Sequence edits in a minibinder against a DUF433 domain-containing protein

The target is a DUF433 domain-containing protein from Planctomycetota.

Target sequence: MGSTLSKHIKRSAEICGGKPCLVGTRIRVWDIHVWHDLNGRTPQEIVVSFPQLSVADVHAALAYCHDHREDLEEQNRQAEQRVQAMSLE

Starting binder sequence: SLKDMLREELSILEEYEKKNPKAKKDVKLVKKAIEKVINSKKDTISEEDADLIEDAQMNLVQKQPVNDSSLIGKFMQGLAVILENQ

Predicted complex (target, then binder):
């Protein structure tokens, strides 16, 4: 059983590589950040695209990202490095 | 089957690439991650492979401007369903 950080957000070593995810999904807090803050999708548009989420889930993810931004950015840099390493194979 | 669903996702991704040629390099990385699973002898997907597919997808998606292309949204939705059911 993984650790639950809030009603909406959970971290578990067994899911999403230990990255914070919305409870009951494989959707990461970072995914919500990218879709909303970088791609410009509203919370309502996200929920239409991913109906397993509630609008409350989206707002919780955005708040979490705000509070843990440095950690999430470092996780993303490491993920990008892993992805770019595939191009050398 | 899992592999048939992943092949359908590759088809959507290829259509996206056709309409967005500047994304070709990043699309190639997503394809490579998915093809690793398709080409394996197993009918399941490991957490490591799922994580790599998700990271590759996010590498592509986070470089996109606001666009309302239904193709990238359809790809992301279909992939989420596939990976959550594994």
């Amino acid at each position: 059983m993984g650790s639950t950080l809030s009603k909406h957000i959970k971290r578990s070593a067994e899911i999403c590589g230990g990255k914070p995810c919305l409870v009951g999904t494989r959707i990461r807090v970072w995914d919500i950040h990218v879709w909303h803050d970088l791609n410009g999708r509203t919370p309502q548009e996200i929920v239409v695209s991913f109906p397993q989420l509630s609008v409350a889930d989206v707002h919780a993810a955005l708040a979490y990202c705000h509070d843990h931004r440095e950690d999430l950015e470092e996780q993303n840099r490491q993920a990008e490095q892993r992805v770019q390493a595939m191009s050398l194979e | 089957s899992l592999k048939d669903m992943l092949r359908e996702e590759l088809s959507i991704l290829e259509e996206y690439e056709k309409k967005n040629p500047k994304a070709k390099k990043d699309v190639k990385l997503v394809k490579k991650a998915i093809e690793k699973v398709i080409n394996s002898k197993k009918d399941t997907i490991s957490e490591e492979d799922a994580d790599l597919i998700e990271d590759a997808q996010m590498n592509l998606v986070q470089k996109q401007p606001v666009n309302d292309s239904s193709l990238i949204g359809k790809f992301m939705q279909g992939l989420a369903v596939i990976l959550e059911n594994q």

All structures and effects on binding described here come from computation, and none has been measured.

Mutant 1. A56I enlarges Ala56, which lies in binder helix 3 against target Val83. The mutant is predicted to bind less strongly than the parent (the best design so far, here the starting binder) and is dropped. Ile56 reaches target Val83 and Met86, but binder Leu29 loses both, and binder Lys32 loses its hydrogen bond to the Met86 backbone. The branched side chain probably crowds helix 2 away from the target.

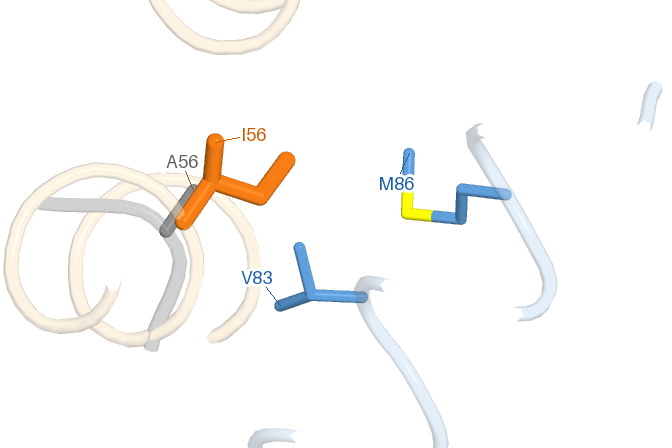
A56I with target Val83 and Met86, showing the old side chain in gray, the new one in orange and target residues in blue. Here and below, any dashes link polar atoms that lie close in one sampled model; a bond that most other predictions lack is treated as absent in the text.

Mutant 2. E48D/Q62M changes binder helix 3, where Glu48 has no stable contact and Gln62 hydrogen-bonds to target Trp30 and Glu80 while touching Val34. The predicted effect on binding is strongly negative. Asp48 also lacks a partner, and Met62 rests on target Trp30 and Leu38 without the hydrogen bonds. Binder Val61 and Val66 lose target Asn39. Removal of the glutamine amide is the likelier cause, although the edits are not separated.

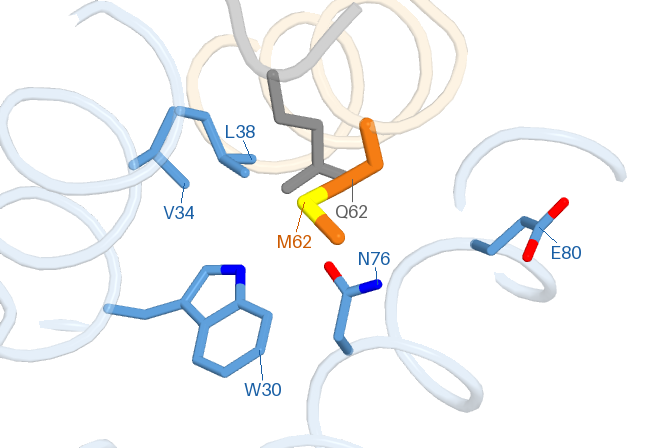
Q62M with target Trp30, Val34, Leu38, Asn76 and Glu80.

Mutant 3. E48D/V61G pairs the same shortening of Glu48 with removal of the side chain of binder Val61, whose backbone hydrogen-bonds to target Asn39. Carrying these edits, the binder is expected to bind like the parent, which is retained. Gly61 keeps the bond, and the Asp48 backbone forms one to target Arg82. The valine side chain appears dispensable, and the tolerance of Asp48 here adds to the suspicion on Q62M in mutant 2.

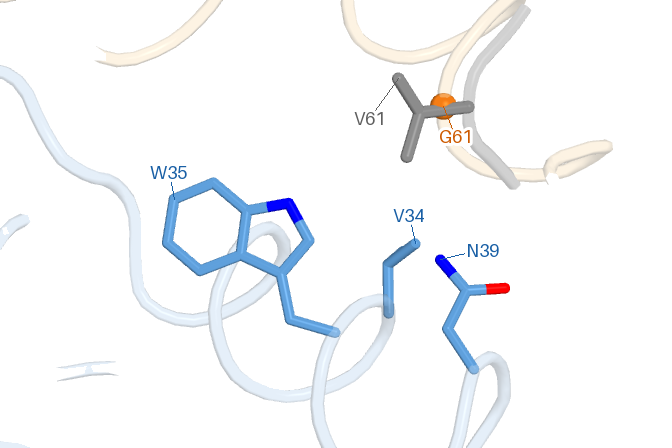
V61G with target Val34, Trp35 and Asn39.

Mutant 4. M76Y replaces Met76 in binder helix 4, which lies against target Trp35 and Phe50. The mutant is modelled to bind about as strongly as the parent and is not kept. Tyr76 retains both aromatic neighbors and adds a hydrogen bond to target Asp31, while binder Val61 loses its bond to Asn39. The changes may offset each other, or this site may gain little from a large side chain.

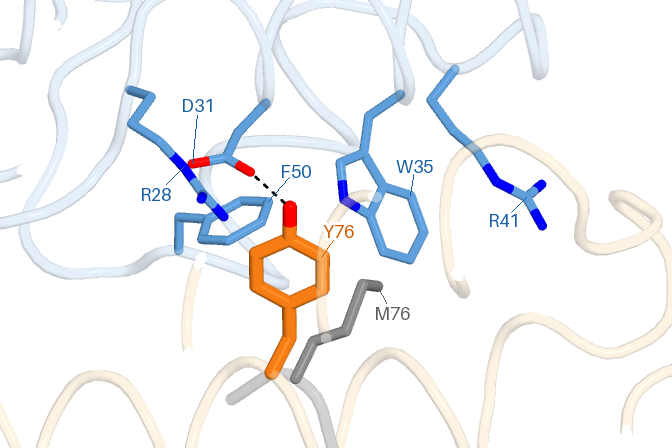
M76Y with target Asp31, Trp35 and Phe50.

Mutant 5. I72V/A80M alters binder helix 4, where Ile72 grazes target Arg41 and Ala80 touches target Phe50. The computed effect is neutral, and the parent stands. Val72 has no lasting contact, whereas Met80 extends across target Ile27, Trp35 and Phe50. Binder Val66 loses target Asn39. The hydrophobic patch seems to have room for methionine, but filling it brings no net benefit in this pair.

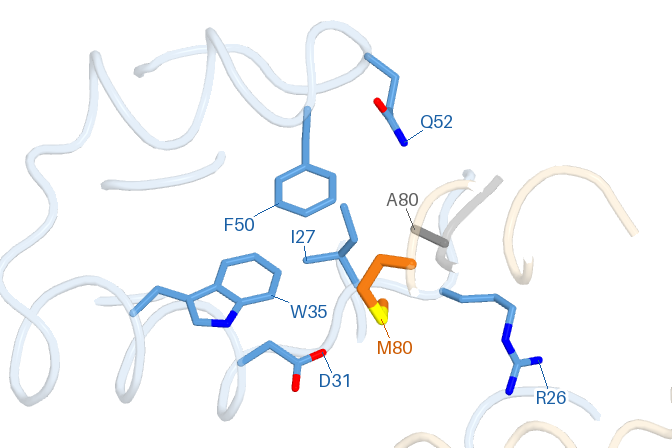
A80M with target Ile27, Trp35 and Phe50.

Mutant 6. L52E/L83E makes two binder leucines acidic: Leu52 in helix 3, which contacts target Arg82 and Met86, and Leu83 in helix 4, which brushes target Arg26. With both edits, the binder is predicted to bind far worse than the parent. Glu83 contacts target Thr25 and Arg26 and hydrogen-bonds to the Arg26 backbone. Glu52, however, holds no partner, and binder Lys32 and Ala33 lose their packing against Met86. A charge plausibly disrupts the nonpolar cover of Met86, though either edit could contribute.

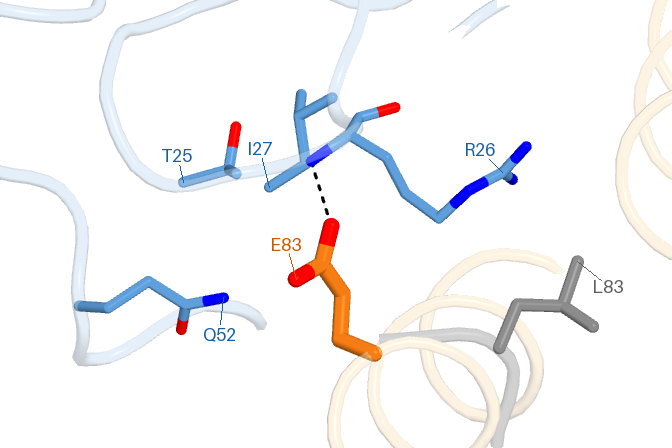
L83E with target Thr25, Arg26, Ile27 and Gln52, with the old binder superimposed on the new pose.

Mutant 7. E35K/P65K places lysines at binder Glu35 in helix 2 and Pro65 in the loop after helix 3, neither of which holds a target contact. Predicted binding is about as strong as the parent's, and the edits are left behind. Lys35 stays clear of the target, and Lys65 only skims target Asn39. The backbone bond to Asn39 passes from binder Val61 to Val66. Both edited sites are probably too peripheral to matter much.

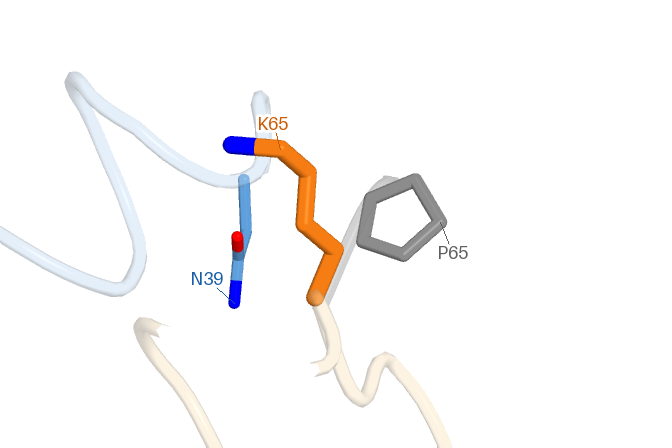
P65K with target Asn39.

Mutant 8. K32R exchanges Lys32 in binder helix 2, which touches target Met86 and hydrogen-bonds to the backbones of Met86 and Glu89. The modelled effect is neutral, so lysine stays. Arg32 keeps the Met86 contacts and trades the Glu89 backbone bond for a salt bridge. An ion pair with the target's last residue is likely to be exposed and mobile, and thus worth little.

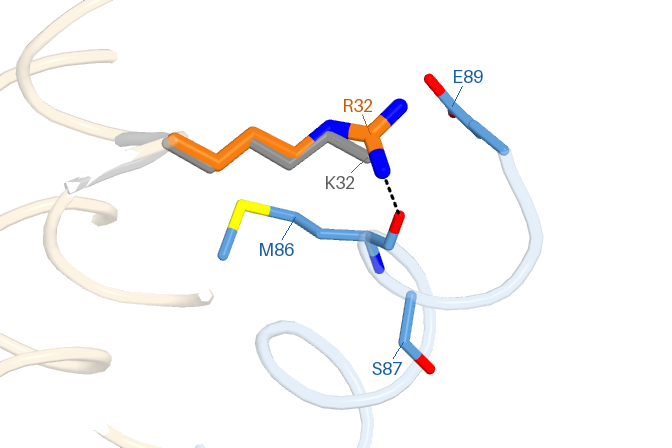
K32R with target Met86, Ser87 and Glu89.

Mutant 9. A56K/E84G replaces binder Ala56, next to target Val83, and binder Glu84 in helix 4, which lies along target Arg26 and hydrogen-bonds to its backbone and to Gln52. Carrying the pair, the binder is expected to bind much worse than the parent. Gly84 loses the hydrogen bonds and scarcely reaches Arg26. Lys56 still touches Val83, but binder Leu29 and Lys32 lose the same contacts as with A56I. Crowding at position 56 and a lost polar anchor may both contribute.

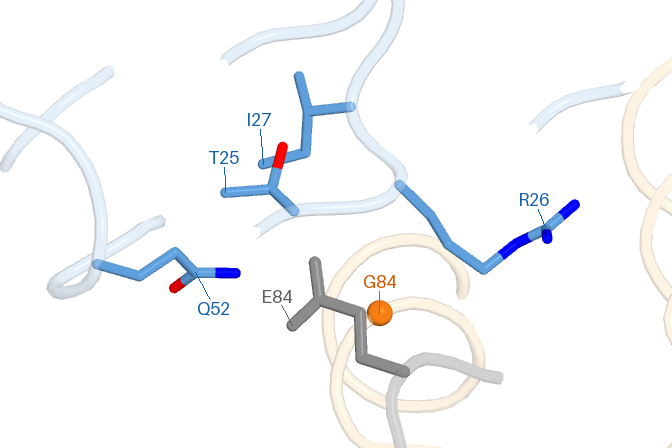
E84G with target Thr25, Arg26, Ile27 and Gln52.

Mutant 10. A50M/V61E changes binder helix 3 at Ala50, which is marginally in contact with target Arg26, and Val61, whose backbone bonds to target Asn39. The mutant is predicted to bind more strongly than the parent and becomes the new parent. Met50 lies against Arg26, and Glu61 hydrogen-bonds to target Trp35. Methionine can cover the aliphatic part of an arginine, and a carboxylate suits the indole NH of tryptophan. Either or both may account for the gain.

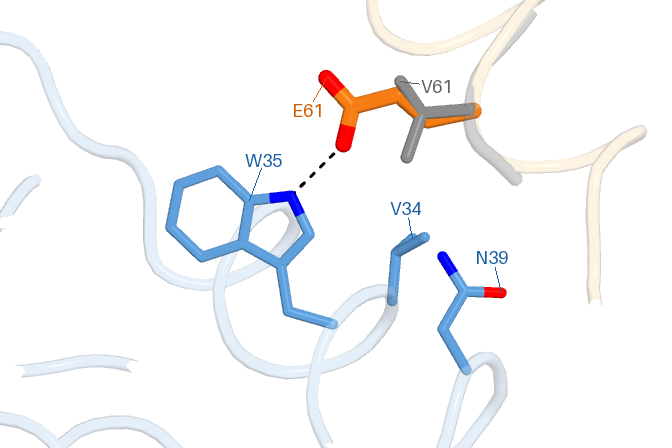
V61E with target Val34, Trp35 and Asn39.

Mutant 11. Q77E puts a charge on Gln77 in binder helix 4, which in the new parent touches target Ser49. The computed effect on binding is neutral, and the edit is not adopted. Glu77 hydrogen-bonds to Ser49 and also contacts target Phe50. Amide and carboxylate are similar in size and can both accept a bond from serine, which may make them interchangeable here.

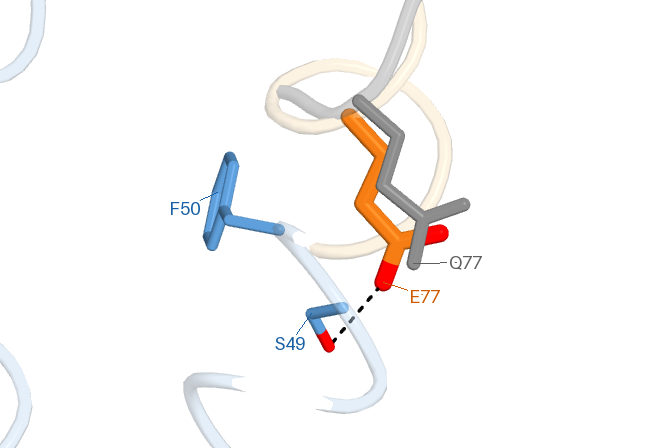
Q77E with target Ser49 and Phe50.

Mutant 12. M76S shortens binder Met76, which now makes only faint contact with target Trp35, Arg41 and Phe50. Carrying M76S, the binder is predicted to bind better than the parent, and it takes over as parent with A50M/V61E retained. Ser76 touches Phe50. Binder Met58 gains contact with Trp35, the Glu61 backbone bonds to target Asn39, and Lys32 regains a bond to the target Glu89 backbone. The small residue may let helix 3 settle around Trp35, consistent with the lack of benefit from tyrosine.

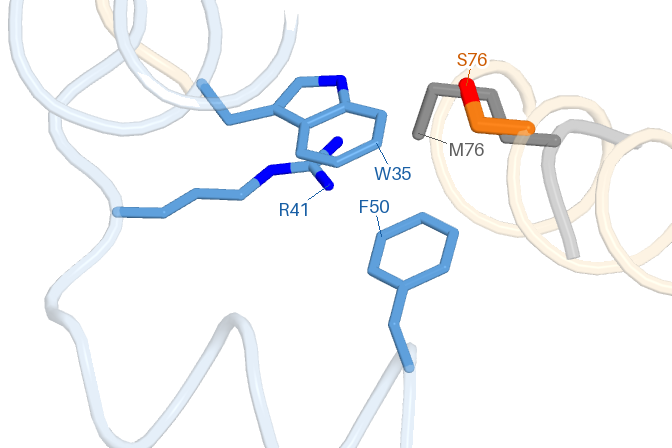
M76S with target Trp35, Arg41 and Phe50.

Mutant 13. P65K, now alone, replaces the binder loop proline, which has no stable target contact. The mutant is modelled to bind as strongly as the parent and is not kept. Lys65 again only grazes target Asn39, and the other contacts are unchanged. Neither the rigidity of proline nor the charge of lysine seems important at this edge.

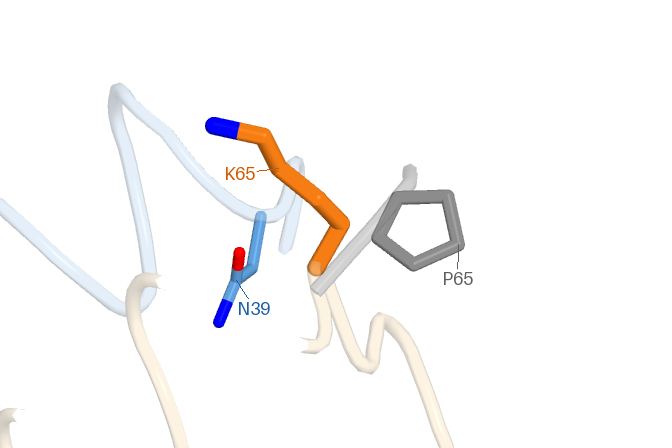
P65K with target Asn39.

Mutant 14. D55T/E61R removes two acids from binder helix 3. Asp55 forms salt bridges with target Lys19, Arg28 and Arg82 and touches Ala79, while Glu61 bonds to target Trp35 and, through its backbone, Asn39. The predicted effect is strongly negative. Thr55 hydrogen-bonds to Arg28 and touches target Ala79 and Val83, but the salt bridges vanish, as does that between binder Asp51 and target Arg26. Arg61 lies against Trp35 and bonds to the target Ser49 backbone. Leaving the basic cluster without its counter-charge is a likely cause, although E61R may share responsibility.

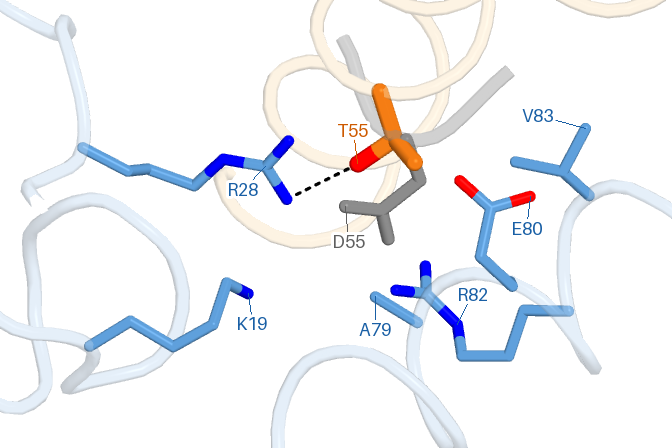
D55T with target Lys19, Arg28, Ala79, Arg82 and Val83.

Mutant 15. L83K makes binder Leu83, at the fringe of target Arg26, basic. With this edit, the binder is expected to bind worse than the parent. Lys83 lies against Arg26, and neighboring binder Glu84 loses its packing with target Thr25 and Arg26. A positive charge beside the arginine is probably unfavorable and may draw Glu84 away.

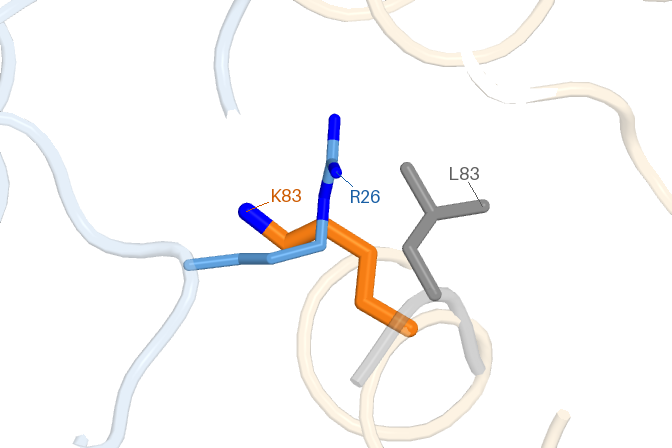
L83K with target Arg26.

Mutant 16. L29P/N67T replaces Leu29 in binder helix 2, which contacts target Val83, Met86 and Ser87, and the binder loop residue Asn67, which brushes target Asn39. The mutant is computed to bind about as strongly as the parent, which remains in place. Pro29 keeps Val83 and Ser87 but gives up Met86, and Thr67 has no stable partner. The lost contacts appear to be expendable.

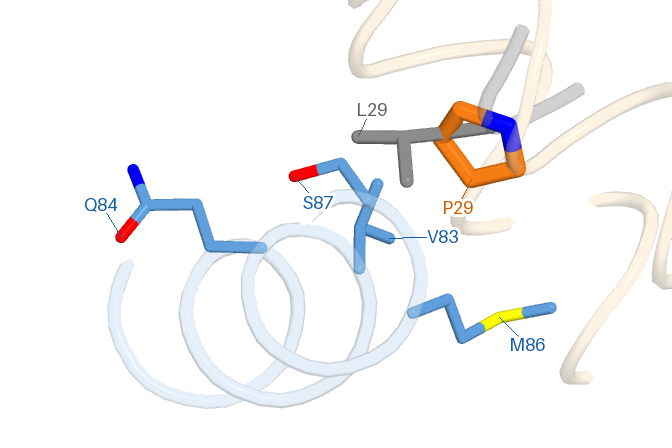
L29P with target Val83, Met86 and Ser87.

Mutant 17. A80E introduces an acid at binder Ala80, beside target Phe50. The predicted effect is neutral, and alanine is kept. Binder Glu80 retains Phe50, reaches target Arg26 and Ile27, and hydrogen-bonds to the Arg26 backbone. The cost of partly burying a charge may cancel the new bond. As with methionine at this site, a wider footprint yields no evident gain.

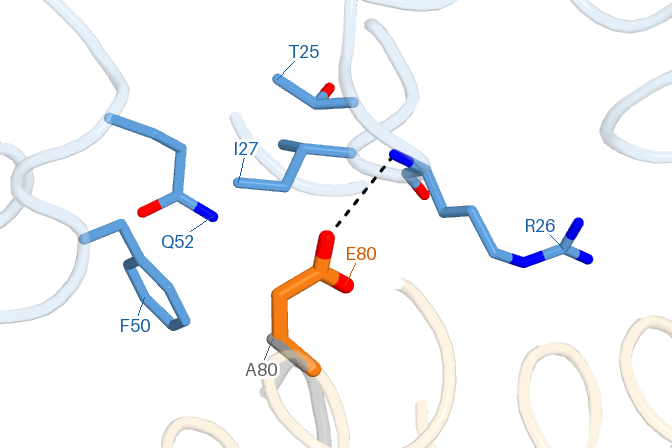
A80E with target Arg26, Ile27 and Phe50.

Mutant 18. L29P alone replaces the binder leucine that spans target Val83, Met86 and Ser87. Carrying it, the binder is modelled to bind like the parent, and the edit is dropped. Pro29 holds only Val83, with no losses elsewhere. The full reach of leucine thus seems unnecessary, and its lost contacts in mutants 1 and 9 may be a sign of a shifted helix more than a cost in themselves.

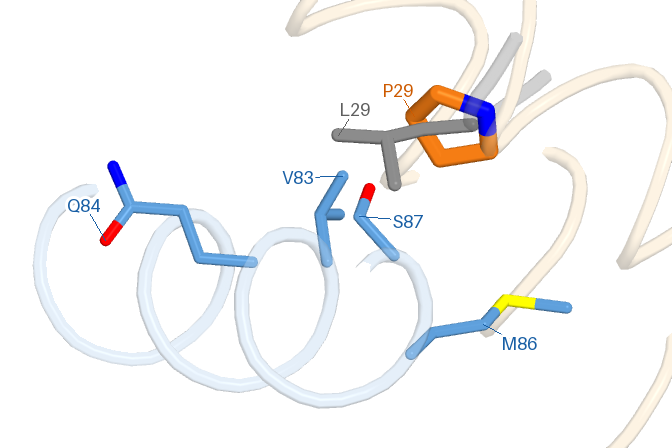
L29P with target Val83, Met86 and Ser87.

Mutant 19. F75Y adds a hydroxyl to Phe75 in binder helix 4, which has no stable contact with the target. The mutant is predicted to bind less strongly than the parent and is discarded. Tyr75 also stays off the target, so the interface contacts do not explain the result. The hydroxyl might disturb the binder's own packing.

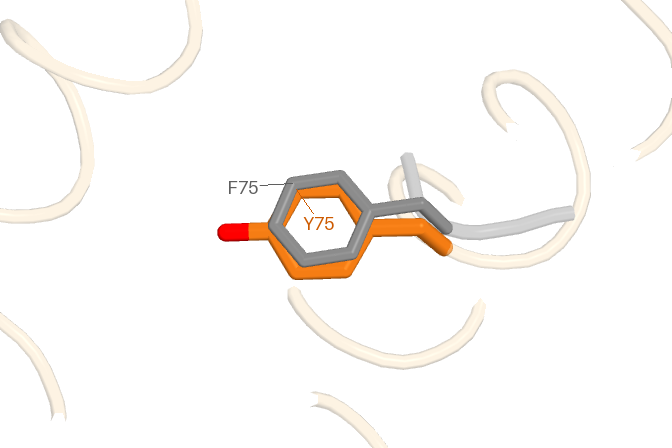
F75Y, with no target residue close enough to be drawn.

The best design overall is mutant 12, which carries A50M/V61E/M76S. It has a confidently modelled interface and is predicted to bind far better than the starting binder.

Final binder sequence: SLKDMLREELSILEEYEKKNPKAKKDVKLVKKAIEKVINSKKDTISEEDMDLIEDAQMNLEQKQPVNDSSLIGKFSQGLAVILENQ

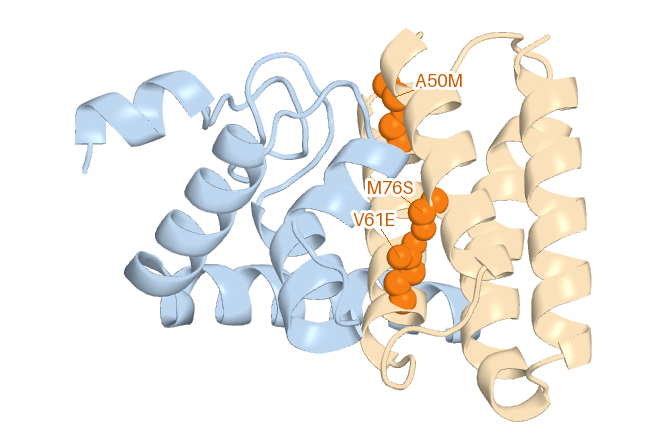
The final complex, with the target in pale blue, the binder in pale orange and the side chains that differ from the start as orange spheres.

The predictions favor a binder that presents acids to the target's basic patch. Binder Asp55 pairs with target Lys19, Arg28 and Arg82, while binder Glu47, Asp51 and Glu54, unedited here, pair with target Arg26. Binder Glu84 hydrogen-bonds to the Arg26 backbone and target Gln52, and binder Gln62 offers an amide to target Trp30, Asn76 and Glu80. Mutants lacking Asp55, Gln62 or Glu84 all have much weaker predicted binding, though each carries a second edit.

Against target Val83 and Met86, the models favor a nonpolar surface, with a small residue at binder position 56 and leucine at 52. Around target Trp35 and Phe50, they favor a small residue such as serine at binder position 76, with Met58 reaching the tryptophan. Glutamate at binder position 61, bonded to Trp35, and methionine at 50, against Arg26, are favored as a pair. Binder positions 29, 32, 65, 77 and 80 accept the substitutions tried without predicted gain. The changes to avoid, by these predictions, are bulk at binder position 56, a positive charge at 83, tyrosine at 75 and, less certainly, an acid at 52 or loss of the polar anchors at 55, 62 and 84.